Biochemist: A phenylalanine on a loop stands out at this site, with a tyrosine on a nearby strand. The target is a putative adhesin from Enterobacteriaceae, possibly just one domain of it.

The target sequence is: MQTVDITLVAGPADASQSVLKNNRSSLKGDFTDSAELHLVLHDISGNPIKVSEGMEFVQSGTNVPYMKISAIDYSQNINGDYKATITGGGEGIATLIPVLNGVHQAGLSTTIQFTRAEDKIMSGTVSVNGTDLPTTTFPSQGVHRGVLSVE

The starting design, a 67-residue minibinder, is: SHLSIYRLLRAGQKGELTPEQEKAAKIIIDVYADNGGKLEKKDVKRIRKIMIKNGVDPDMFDILIPQ

Structural biologist: Every structure and binding effect we discuss is computed, not measured. Those aromatics are the target's F31 and Y66. The binder initially meets them with L9 on helix 1 and I29 on helix 2, while its Y32 and A33 also rest on F31. Binder Y6 and Q13 hydrogen-bond to target E91, and binder D34 forms a salt bridge with target K68.

Biochemist: The starting design is the running best. Does S to T at position 1 leave the target bound more firmly in the model?

Structural biologist: No, it is predicted to bind about as firmly. The pose shifts, but neither small hydroxyl side chain makes steady target contact from this terminal loop. Serine stays.

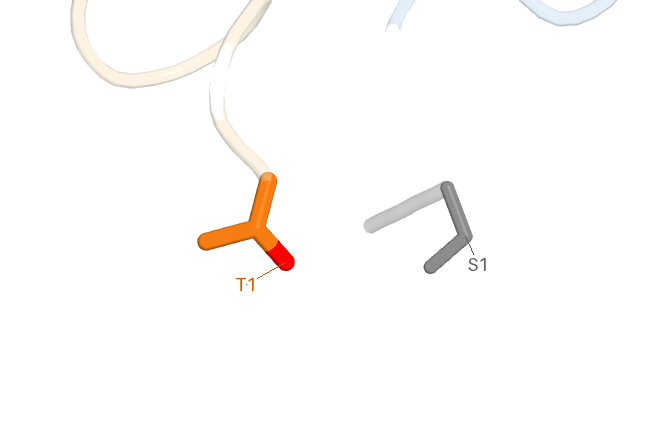
S to T at position 1, with the old binder laid onto the new pose, the old side chain gray and the new orange; target residues, blue in these close-ups, are too distant to draw. In every panel, a dashed line is a polar contact in that particular model; the text counts only contacts that most of the models share.

Biochemist: I need a binder at least as good as the running best. Does Y to R at position 32 clear that bar?

Structural biologist: No, it is predicted to fall far short. The tyrosine on helix 2 lies against target F31, whereas the arginine variant cannot be placed reliably. A flexible, charged side chain is probably a poor substitute for a ring beside that phenylalanine.

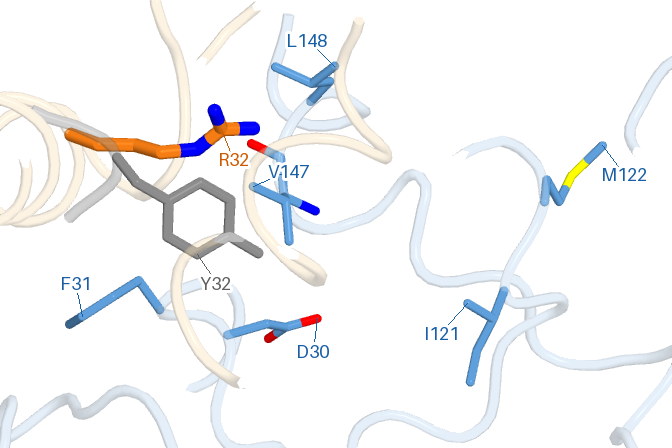
Y to R at position 32, near target D30, F31 and I121.

Biochemist: How does S to Q at position 1 compare with the running best in predicted affinity?

Structural biologist: It matches closely. The pose moves, but the longer polar side chain finds no lasting partner either, so serine remains.

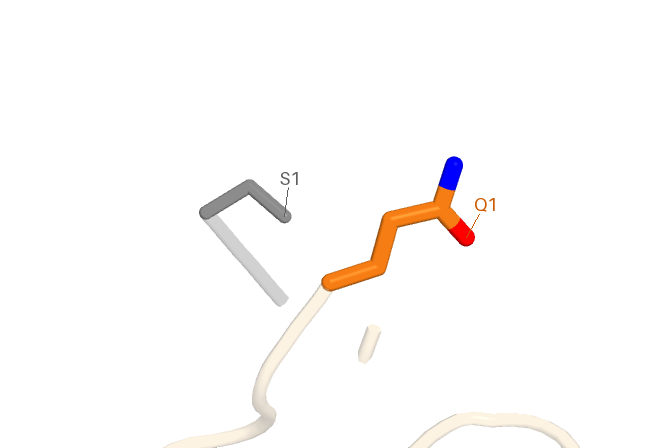
S to Q at position 1, with the old binder laid onto the new pose and no target residue close enough to draw.

Biochemist: With K to I at position 14, does modelled binding suffer?

Structural biologist: Yes, it is predicted to suffer. The lysine on helix 1 only grazes target N63; isoleucine loses that touch, and the pose shifts. So faint a contact hardly explains the drop.

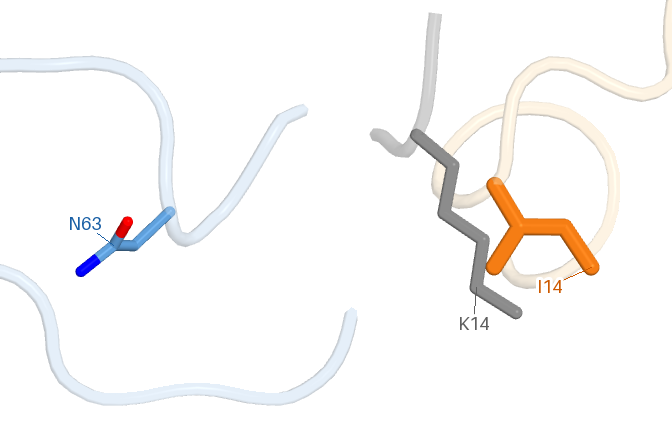
K to I at position 14, beside target N63.

Biochemist: Does G to V at position 12 bind less or more avidly in the prediction?

Structural biologist: Less avidly, by the model. Glycine on helix 1 just brushes target Y66, while valine packs against it and the pose changes. I infer that the branched side chain takes up room needed for close approach. An added contact is not necessarily a gain.

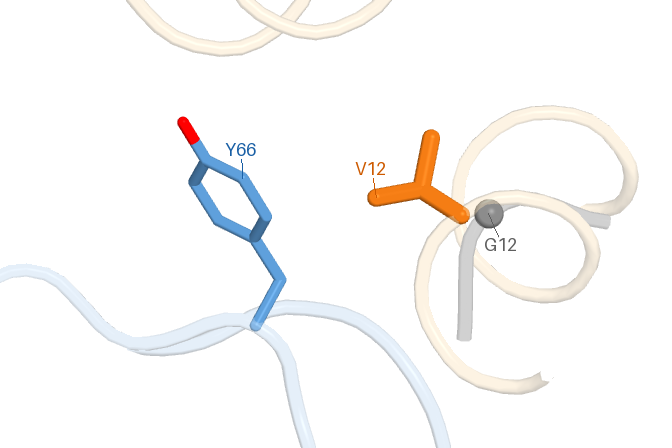
G to V at position 12, beside target Y66, with the old binder laid onto the new pose.

Biochemist: If the binder carries E to L at position 22, does its predicted binding get stronger?

Structural biologist: No, it is expected to weaken. The glutamate on helix 2 lightly touches target Y66, but leucine makes no steady contact. In the shifted pose, binder Q13 also loses its packing on target P65. A polar group may suit this spot near the tyrosine better.

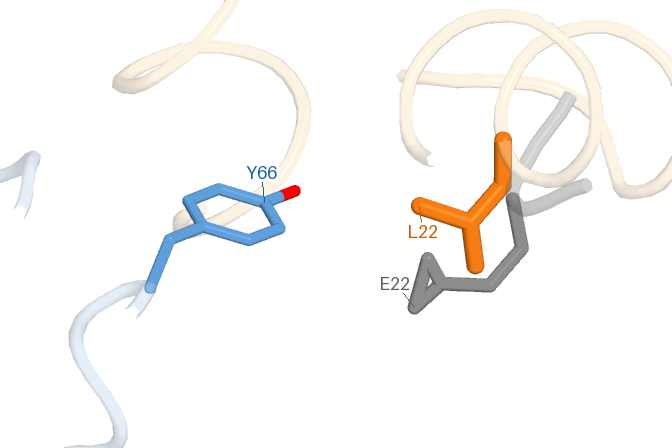
E to L at position 22, near target Y66.

Biochemist: Does Y in place of serine, S to Y at position 1, give a firmer predicted hold?

Structural biologist: No, the computed hold is less firm. The pose shifts, yet tyrosine, like serine, has no steady target partner. The contacts leave this loss unexplained.

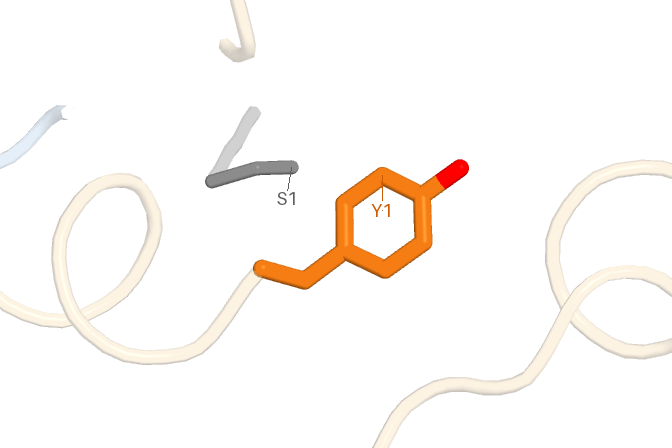
S to Y at position 1, with the old binder laid onto the new pose and no target residue within drawing range.

Biochemist: Is Q to K at position 13 at least as good as the running best?

Structural biologist: No, it falls far short in the prediction. This helix 1 glutamine hydrogen-bonds to the backbone of target N63 and E91 and packs against V64 and P65. With lysine, no trustworthy pose emerges. An amide can both donate and accept hydrogen bonds, whereas lysine's tip only donates, which may matter against backbone groups.

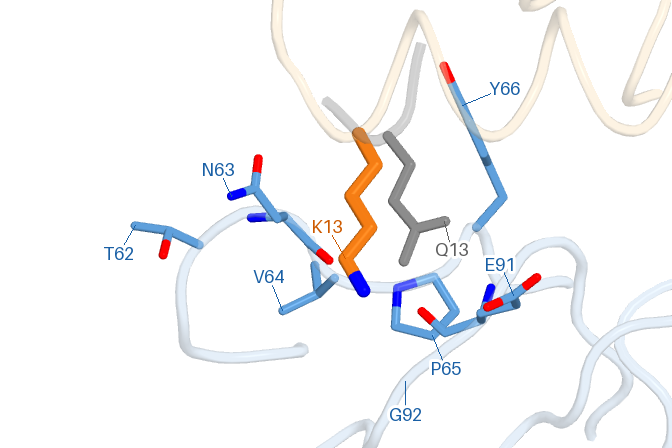
Q to K at position 13, among target N63, V64, P65 and E91, with the variant laid onto the earlier design's pose.

Biochemist: This round combines I to D at position 5, Y to W at position 6 and Q to Y at position 13. How does its predicted affinity compare?

Structural biologist: It is computed to be far below the running best. All three sit on helix 1. Binder I5 has no steady contact, but Y6 hydrogen-bonds to target E91 and leans on R116, and Q13 makes its backbone bonds. The variant's placement is too uncertain to read, and no single mutation can take the blame.

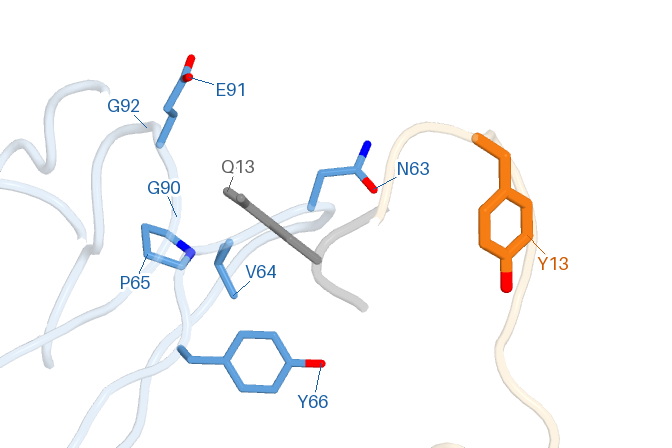
Q to Y at position 13, near target N63, P65 and E91, with the variant laid onto the earlier design's pose.

Biochemist: Does modelled binding suffer with L to Y at position 9?

Structural biologist: Yes, it is predicted to suffer badly. Leucine reaches from helix 1 to target F31, Y66 and G89, while the tyrosine variant has no dependable pose. That space probably suits a compact aliphatic group better than a long, hydroxyl-tipped ring.

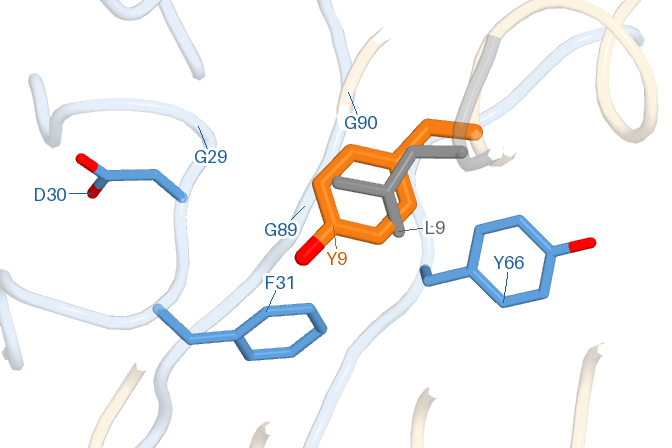
L to Y at position 9, among target F31, Y66 and G89, with the variant laid onto the earlier design's pose.

Biochemist: Take Y to N at position 6, R to Q at position 7 and A to G at position 33 together. Less or more avid in the model?

Structural biologist: More avid, as predicted, so all three carry forward as the running best. Binder Y6 contacts target E91 and R116; N6 instead hydrogen-bonds to the backbone of target E118. Binder R7 has no steady partner, whereas Q7 packs on and hydrogen-bonds to target D119. On helix 2, A33 rests on target F31, while G33 only skims F31 and K68.

The pose shifts, adding a backbone hydrogen bond between binder D30 and target K68. Smaller side chains may let the helices settle differently, but the credit belongs to the set.

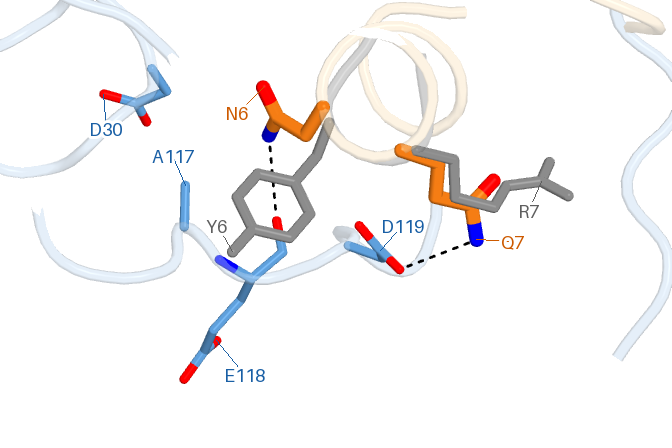
Y to N at position 6 and R to Q at position 7, near target A117, E118 and D119, with the old binder laid onto the new pose.

Biochemist: With L to I at position 3, does predicted binding get stronger?

Structural biologist: No, it is expected to weaken. Leucine in the N-terminal loop scarcely reaches target D119, while isoleucine packs on D119, K120 and I121. However, the pose shifts and the bond between binder D30 and target K68 disappears. Contact at the edge may come at the expense of fit elsewhere.

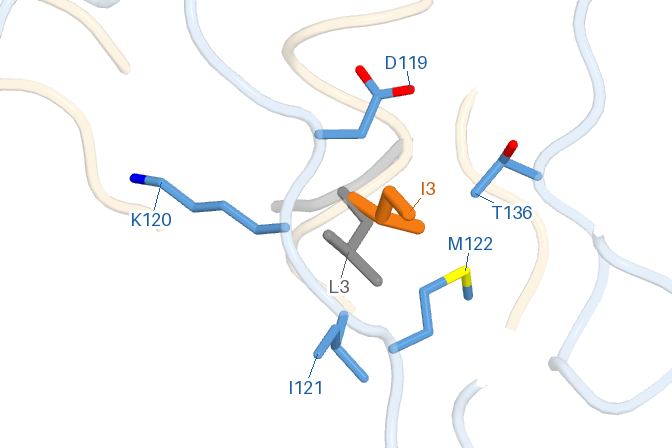
L to I at position 3, near target D119, K120 and I121, with the old binder laid onto the new pose.

Biochemist: Does Q to R at position 13 leave the target bound more firmly in the model?

Structural biologist: No, the prediction is far less firm. Glutamine now packs on target P65 and G90 while bonding to the N63 and E91 backbone. Arginine, in a shifted pose, keeps only the bond to E91's backbone. As with lysine, a long cation seems unable to replace the amide, despite the acidic neighbour.

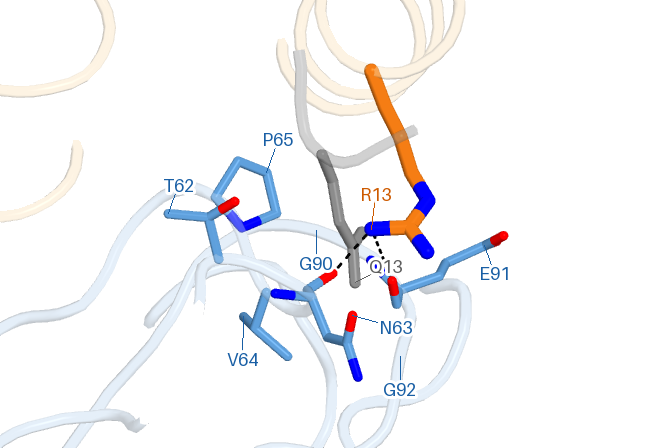
Q to R at position 13, among target N63, P65, G90 and E91.

Biochemist: Does Q to Y at position 13, on its own, clear the bar set by the running best?

Structural biologist: No, it is predicted to fall short. Tyrosine packs on target G90 and E91 and hydrogen-bonds to E91, but gives up N63 and P65. As the pose moves, binder E22 gains a hydrogen bond to target Y66, binder L9 loses Y66, and binder D30 loses its bond to target K68. Glutamine's advantage seems to be bridging the N63 and E91 loops.

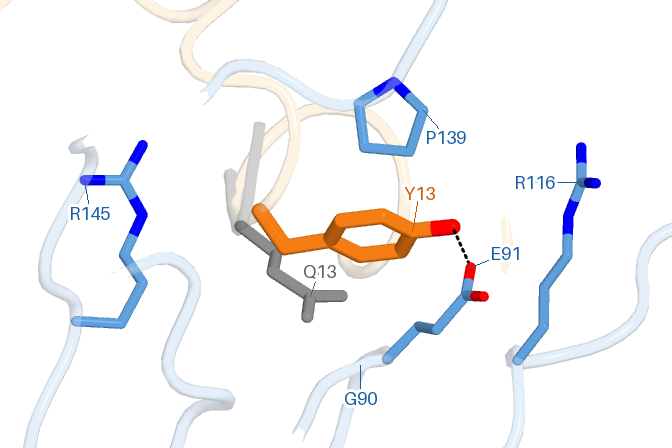
Q to Y at position 13, near target G90, E91 and R116, with the old binder laid onto the new pose.

Biochemist: How does predicted affinity compare with H to W at position 2, K to Q at position 14 and G to Y at position 33?

Structural biologist: It is computed to fall far below the running best. Binder H2, in the terminal loop, and K14 have no steady contact here, and G33 grazes target F31 and K68. The variant has no credible placement. Crowding at position 33 is plausible, but this round cannot separate the mutations.

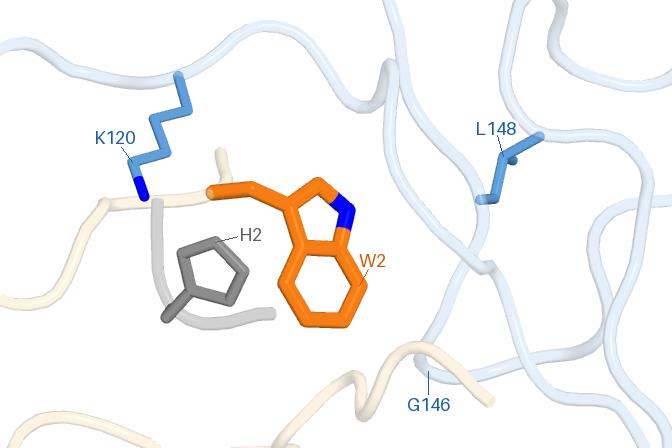
H to W at position 2, near target K120, G146 and L148, with the variant laid onto the earlier design's pose.

Biochemist: Does modelled binding suffer with I to F at position 29?

Structural biologist: No, it is predicted to improve, and this becomes the running best. Both side chains pack from helix 2 against target F31 and Y66, but a flat ring probably fits those aromatics better. The pose adjusts so that binder E22 and K26 also pack on Y66, with E22 hydrogen-bonding to it.

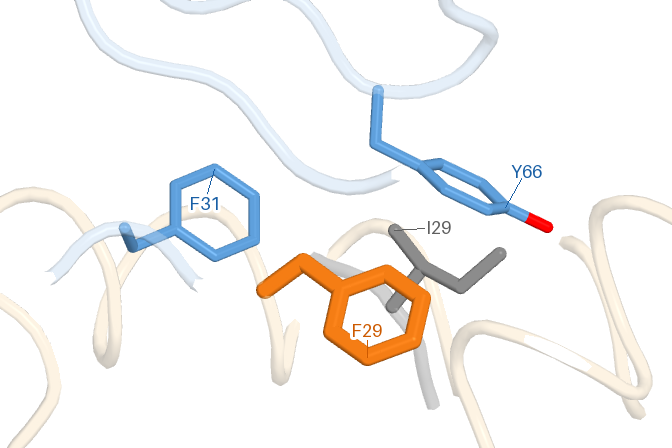
I to F at position 29, beside target F31 and Y66.

Biochemist: Is L to I at position 9 predicted to bind less or more avidly?

Structural biologist: More avidly, by the model, so it carries forward too. In a shifted pose, isoleucine keeps leucine's contacts with target F31 and G89, leaves Y66, and gains target D30 and A117. The two are isomers, so shape is the likely reason: branching nearer the backbone may fit a space that tyrosine seems to overfill.

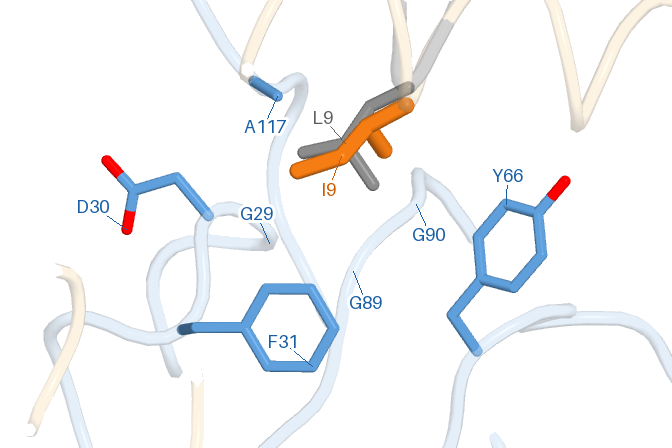
L to I at position 9, among target D30, F31, Y66, G89 and A117.

Biochemist: Which design is best overall, and what does this target want?

Structural biologist: That last variant, carrying N6, Q7, I9, F29 and G33, is predicted to bind far better than the start, with a confidently modelled interface.

Its sequence is: SHLSINQLIRAGQKGELTPEQEKAAKIIFDVYGDNGGKLEKKDVKRIRKIMIKNGVDPDMFDILIPQ

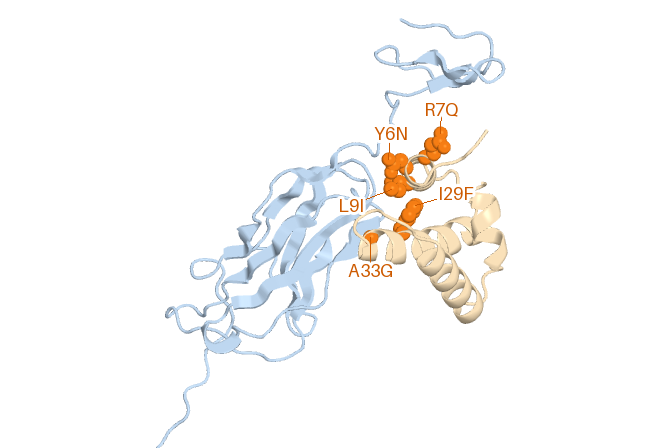
The whole final complex, with the target pale blue, the binder pale orange and side chains that differ from the start as orange spheres.

Structural biologist: The predictions favor hydrophobic cover for target F31: compact isoleucine at binder position 9 and aromatic rings at 29 and 32. Binder F29 also meets target Y66, flanked by binder E22 and K26. Position 13 does best as glutamine, bridging the backbone of target N63 and E91.

Polar contacts surround that core. Binder D30 and D34 form salt bridges with target K68, and binder G37 pairs backbone to backbone with target F31. Binder N6, Q7 and R10 engage the target loop from A117 to D119, although R10 sits near the like-charged target R116. The amides at 6 and 7 and glycine at 33 are supported only as a set.

The predictions disfavor lysine, arginine or tyrosine at binder position 13, arginine at 32, tyrosine at 9 and valine at 12. They also argue against the hydrophobic replacements tried at the margins, positions 1, 3, 14 and 22.